Recognition of BfpH by a miniature binder

A binder for BfpH, a protein from Enterobacterales, faced a site of mixed chemistry. Its helices offered aromatic and aliphatic surfaces that favor nonpolar partners, while a strand and nearby loops presented backbone groups and charges that needed polar ones. A single chain of 88 residues had to complement both.

Target sequence: MFSLSLITGVAACVLNASSVNNIEPALLLSVMTVEGGKPGSISINKNGSHDLGIMQINTHAWLKLISKSFFNGDERSAYAKLKDDACFNISVGAWILRRSIIFEGGNLWEGVGRYHSATPEYKYRYIDKVKNVYGQITYSQSIHQRNM

Starting binder: DIRRRDRDDDDGGGGIEQQRKMAEELDKERDSPDGLKAVLERVRAASPRLARLLRTDPAVVRRFRFSPEVVAALLNGTLPEYLRSFRQ

Folding the sequences together gives this model.
Amino acid sequence: MFSLSLITGVAACVLNASSVNNIEPALLLSVMTVEGGKPGSISINKNGSHDLGIMQINTHAWLKLISKSFFNGDERSAYAKLKDDACFNISVGAWILRRSIIFEGGNLWEGVGRYHSATPEYKYRYIDKVKNVYGQITYSQSIHQRNM
Amino acid sequence: DIRRRDRDDDDGGGGIEQQRKMAEELDKERDSPDGLKAVLERVRAASPRLARLLRTDPAVVRRFRFSPEVVAALLNGTLPEYLRSFRQ
Repeated sequence: MFSLSLITGVAACVLNASSVNNIEPALLLSVMTVEGGKPGSISINKNGSHDLGIMQINTHAWLKLISKSFFNGDERSAYAKLKDDACFNISVGAWILRRSIIFEGGNLWEGVGRYHSATPEYKYRYIDKVKNVYGQITYSQSIHQRNM
Repeated sequence: DIRRRDRDDDDGGGGIEQQRKMAEELDKERDSPDGLKAVLERVRAASPRLARLLRTDPAVVRRFRFSPEVVAALLNGTLPEYLRSFRQ
């Protein structure tokens, strides 16, 4: 399975990305669950763009900004890092989620929906999916806490 | 692993294009303290200390309301299956 070092490194990343971006960790985990990605994941969209890695970050929307921010405009390097590096992907995704919430005037669930789509049908379907997973994760965590 | 997405990406008002427009606006403030680079650097700076703590005391992970099993399921892409095991 995975090493302790990798497990704890990813855990630290989820917690710190959540804290820095003022997002509850259970909410961030819920979005990651609904997105269904993992390190190395590629999903191909109808328009030919890719959704990459754990948080399924879209190349058409975000790759240029990421490449300018970290790779001196080298989109090939940005693509690989985003696809394969769990912590980098989670950190970018958490930032996008925070910016989506801010774009929606601080409305948490509207922002969660905007992470996926601004189109009402897709947006509200996504919100419902994330709310369902959020309930499952928080229930799982409450059981785990009681058994400590 | 390659798969197809069920997203609204087939017109100029689609979800991907609206995200792209948001990214263009955020690019104008790329160097701000809330910009992508500055924020990710803060996450990166904080992570090694917490990771060391979690390695020396795995019970600390449980205090942050999730378990090593959840993280493993996340890395495997099996979190939905793991969560279903608690029913339901």

All structures were computed, and every verdict on binding came from a prediction rather than a measurement. Each candidate was compared with the parent, the best design up to that point.

The first candidate, M22F, was predicted to bind neither more nor less strongly than the parent. M22, in the binder's first helix, lay against target W62, S100 and F103. Phenylalanine kept these neighbors and reached R99, suggesting room for a ring but little reward. Methionine stayed.

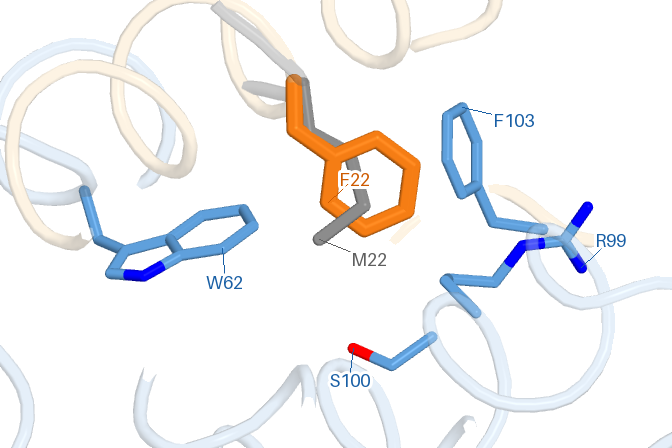
M22F beside target W62, R99, S100 and F103, with the old side chain gray, the new one orange and target residues blue. In every panel, a dashed line is a polar contact in that particular model; the text counts only contacts that most of the models share.

R42A came out equivalent in the prediction and was not kept. In the binder's second helix, alanine touched target V20 just as arginine had, so the long charged side chain seemed dispensable.

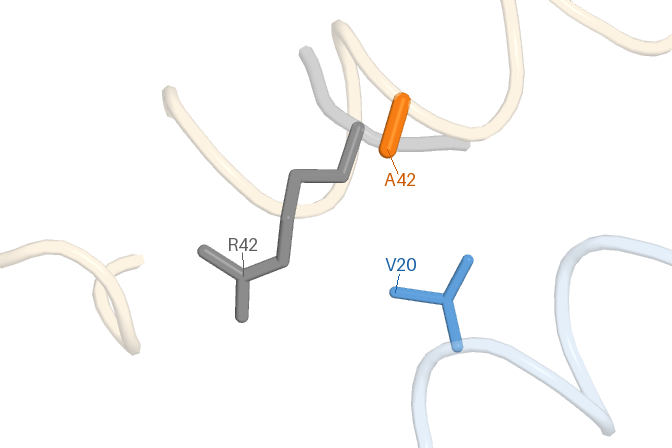
R42A beside target V20.

Following I16D+M22F, modelled binding was as strong as before. Aspartate gave up the first-helix contacts of I16 with target N45, N58 and H60, while F22 again added R99. Binder E29 gained a salt bridge to R99, possibly offsetting the loss. The parent stood.

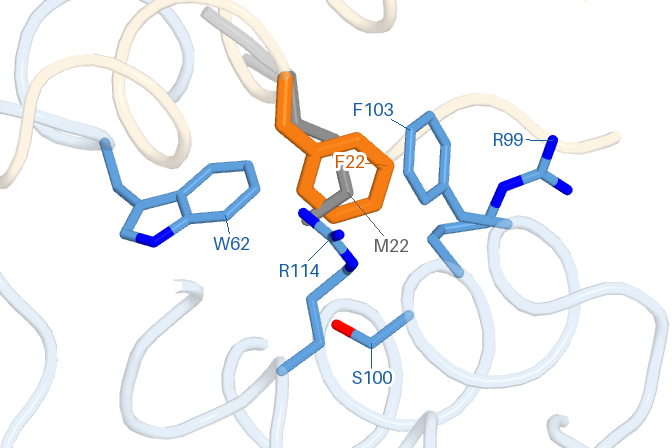
M22F, from I16D+M22F, with target W62, R99, S100, F103 and R114.

After R3L+L36N, predicted affinity was far lower, and the pair was discarded. Binder R3 had paired its backbone with target strand residues I42 and I44 and hydrogen-bonded to S43, Q56 and the E35 backbone. Leucine lost all this and merely grazed V34 and K129. In the second helix, L36 had nestled among target I66, F70, V92 and W95, of which asparagine retained only W95. Removing a polar anchor and making a hydrophobic contact polar were both plausible causes, but their shares could not be separated.

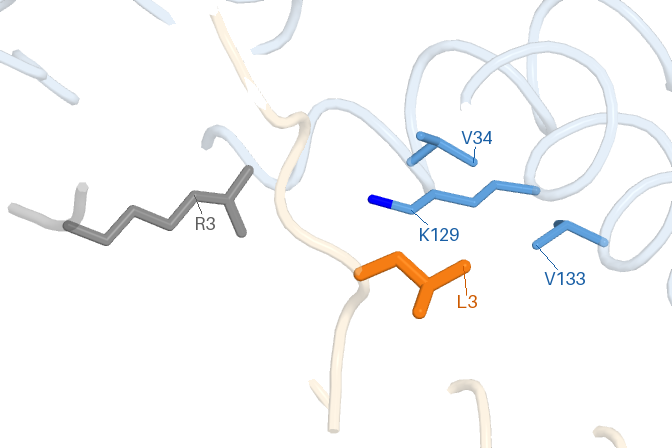
R3L near target V34, K129 and V133, with the old binder laid onto the new pose.

Q18S+A46G was, by computation, a non-event for binding. In the first helix, serine traded glutamine's hydrogen bond to the backbone of target A118 for one to R114. In the second, glycine preserved alanine's backbone bond to target N16, which required no side chain. Neither swap was retained.

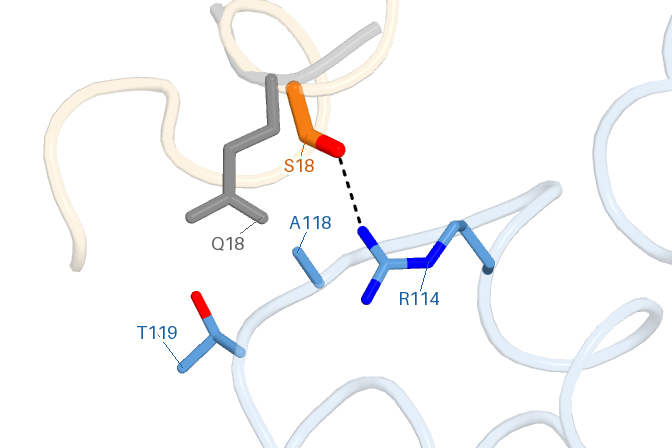
Q18S with target R114, A118 and T119.

Relative to the parent, E41M left the predicted interaction no stronger or weaker and was set aside. Neither residue at this second-helix position made lasting contact with the target, so the added hydrophobic surface apparently had nothing to cover.

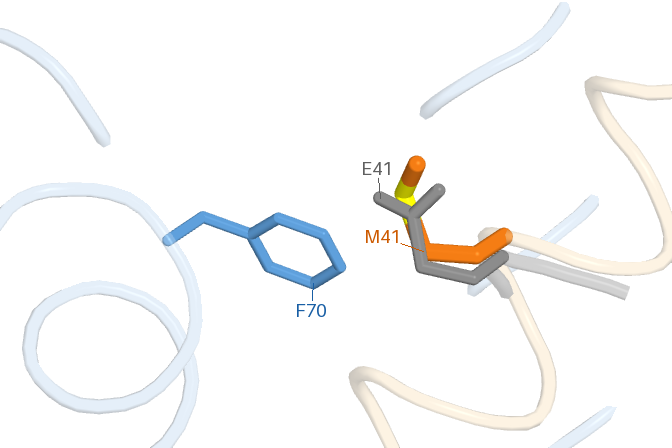
E41M near target F70.

The comparison for R55L returned equivalent predicted binding. Both side chains rested on target T8 from the binder's second helix, a contact that seemed indifferent to charge. Arginine remained.

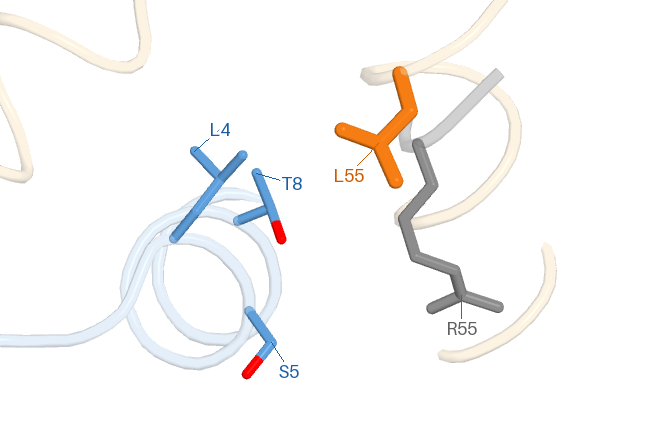
R55L with target L4, S5 and T8.

With I16H, the binder was expected to hold the target as firmly as before. Histidine stayed against target N45 and N58, lost H60, and hydrogen-bonded to N47 and N58. Such bonds replace bonds to water, which may explain the even exchange. The swap was not adopted.

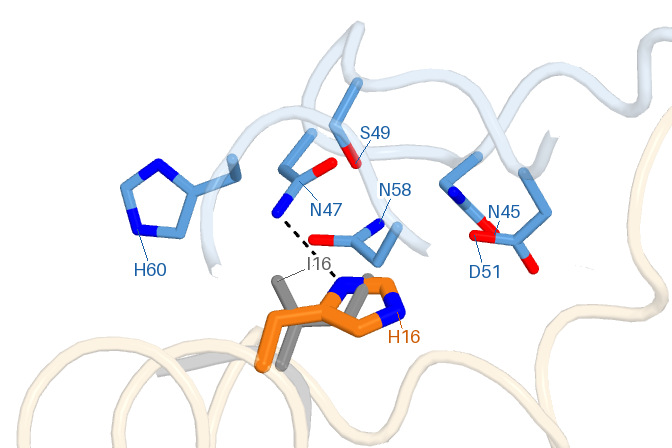
I16H among target N45, N47, N58 and H60.

After V43S+L75I, computed affinity was about the same. Serine in the second helix kept target V20, relinquished N16 and A17, and hydrogen-bonded to S91. In the third helix, isoleucine kept target F2 but exchanged L6, V10 and P39 for I7. Both positions appeared to allow alternatives, and the parent continued.

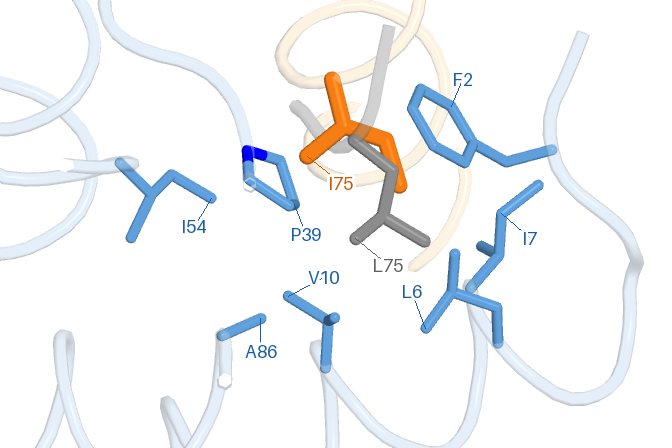
L75I with target F2, L6, I7, V10 and P39.

R62N+L74S amounted to neither a predicted gain nor a loss. Both lay in the third helix. Asparagine still touched target M148 but lacked arginine's backbone bond to Q145, while serine replaced leucine's nonpolar contact with M32 by a hydrogen bond to T33, perhaps a fair trade. Neither was carried forward.

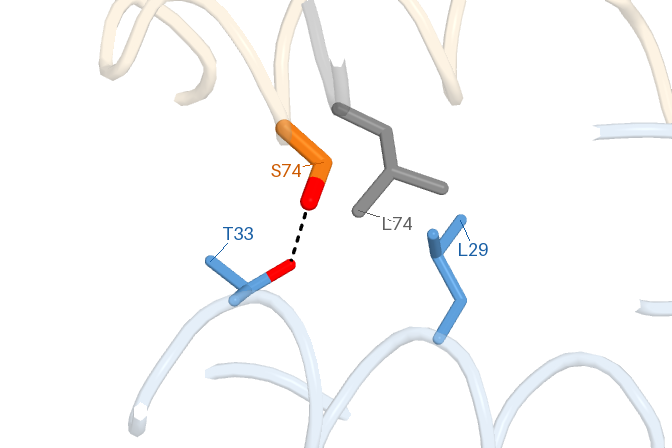
L74S near target L29 and T33, with the old binder laid onto the new pose.

Against the parent, R65Q made no appreciable difference to the modelled interaction. Binder R65, in the third helix, had leaned on target Q141 and bonded to it through the backbone. Glutamine only brushed Q141 and Q145, implying that those contacts mattered little. Arginine was retained.

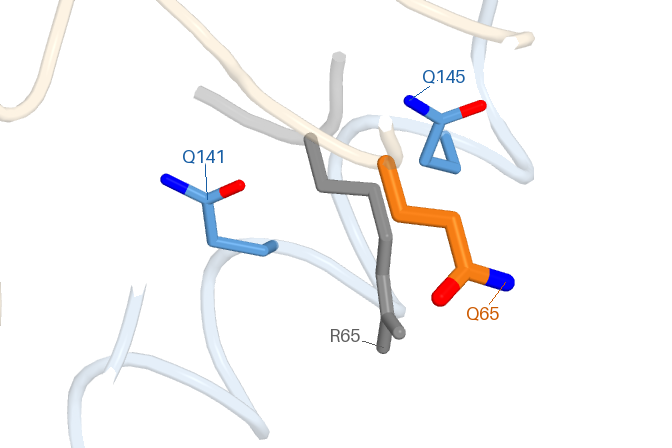
R65Q beside target Q141 and Q145.

For S67V, the prediction came back better. Serine in the third helix had touched target H144, whereas valine sat among A11, V14, L15 and L29, a nonpolar patch formed by target helices. Its branched hydrocarbon probably suited that patch by excluding water without burying a hydroxyl. The neighbors also rearranged: binder F66 left target A11 and met Q141, binder P68 reached A11, and the backbone bonds from binder R62 and R65 disappeared. The benefit may therefore have included a reseating of this stretch. S67V became the parent.

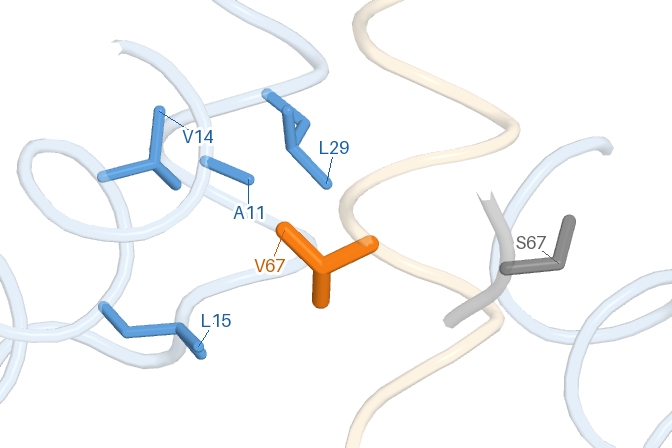
S67V among target A11, V14, L15 and L29, with the old binder laid onto the new pose.

Following M22Q+L26F, the binder was predicted to bind far more weakly. Glutamine retained only target F103, and phenylalanine kept W95 and R99, so both first-helix positions lost W62. The pose shifted as well. Disturbed packing around that tryptophan was a reasonable explanation, though neither swap could be blamed individually. Both were dropped.

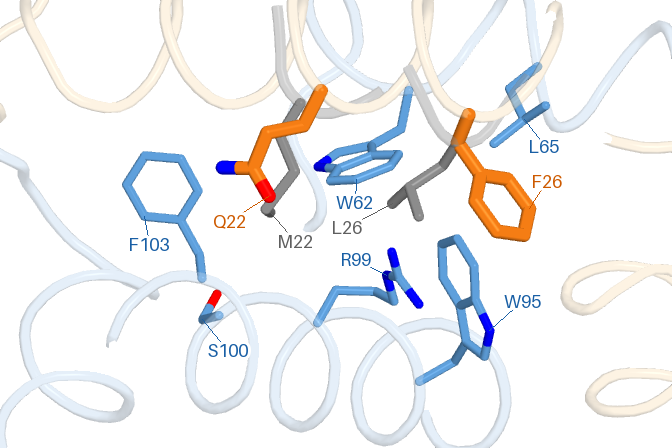
M22Q+L26F with target W62, L65, W95, R99, S100 and F103.

After M22R alone, expected affinity was far lower, and the swap was rejected. The model could not place the binder reliably, leaving no new contacts to compare with methionine's hold on target W62, S100 and F103.

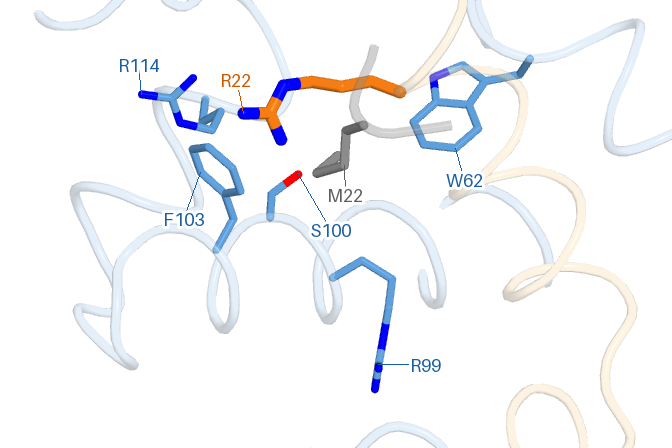
M22R near target W62, R99, S100, F103 and R114, with the variant laid onto the earlier design's pose.

M22R+P80D registered as roughly neutral for predicted binding and did not replace the parent. Arginine touched target F103, lacked the W62 and S100 contacts, and approached the like charge of R114. Position 80, in the fourth helix, had no persistent target partner as proline or aspartate. The contacts did not explain the contrast with M22R alone, so arginine here was best regarded as unreliable rather than forbidden.

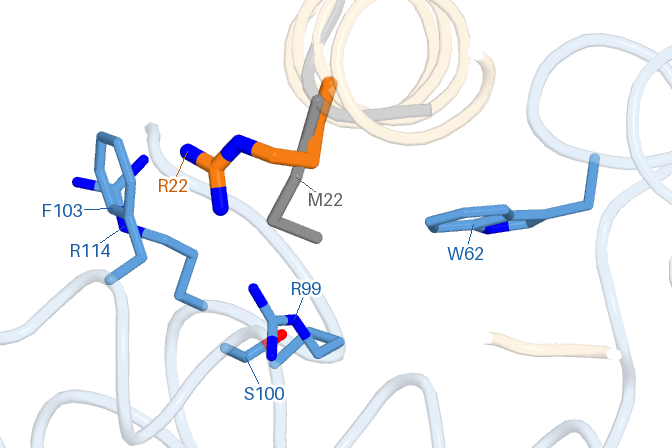
M22R, from M22R+P80D, with target W62, R99, S100, F103 and R114.

Relative to the parent, R65E neither strengthened nor weakened the computed interaction. Binder R65 now lay against target H144, and glutamate did likewise. As with glutamine earlier, charge seemed unimportant here, and the parent was unchanged.

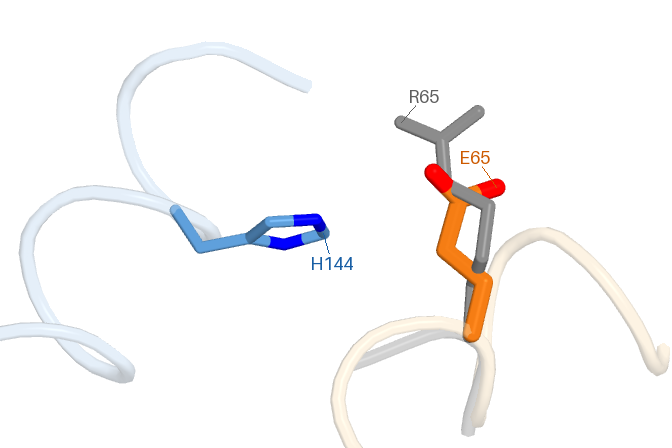
R65E beside target H144.

R7E+P68T scored as an improvement in predicted binding. Binder R7, in the loop after the strand, had formed a salt bridge with target D51 and touched H116, while glutamate only skimmed K46. In the third helix, threonine exchanged proline's contact with target A11 for glancing approaches to I7, T8 and A11. These sparse contacts did not explain the gain, but the loop had reorganized: binder D8 bonded through its backbone to target R125, and binder D9 gained a backbone bond to H116 and a salt bridge to K129. That rearrangement, or relief of proline's backbone constraint, may have helped, though neither swap was tested alone. Both were kept.

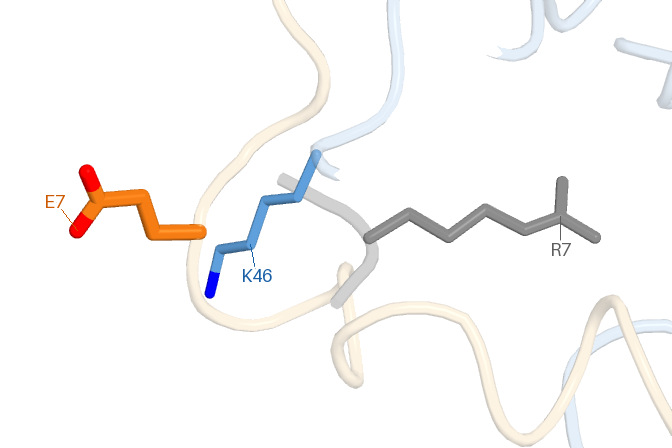
R7E near target K46, with the old binder laid onto the new pose.

The best design overall thus carried R7E+S67V+P68T. Its modelled interface was confident, and it was predicted to bind far better than the starting design.

Final binder: DIRRRDEDDDDGGGGIEQQRKMAEELDKERDSPDGLKAVLERVRAASPRLARLLRTDPAVVRRFRFVTEVVAALLNGTLPEYLRSFRQ

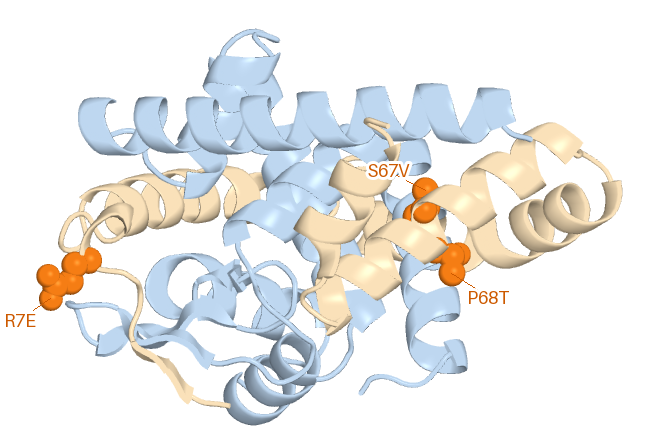
The final complex, with the target pale blue, the binder pale orange and the side chains changed by R7E+S67V+P68T as orange spheres.

The predictions favored a binder that matched each region's chemistry. The clearest lesson was a small branched hydrophobe at binder position 67, facing target A11, V14 and L29. They also favored retaining nonpolar M22 and L26 against target W62, with phenylalanine tolerated at 22, and L36 against target F70, V92 and W95. On the polar side, the best design kept R3 paired with the target strand at I42 to I44 and presented an acidic loop toward K46, R125 and K129, with E7 and T68 supported only as a pair.

The predictions argued against combining a nonpolar residue at binder position 3 with a polar one at 36, against pairing glutamine at 22 with a bulkier 26, and, less consistently, against arginine at 22. The swaps tried at binder positions 16, 41, 42, 55 and 65 offered little, whether they altered charge, added hydrogen bonds or supplied nonpolar surface.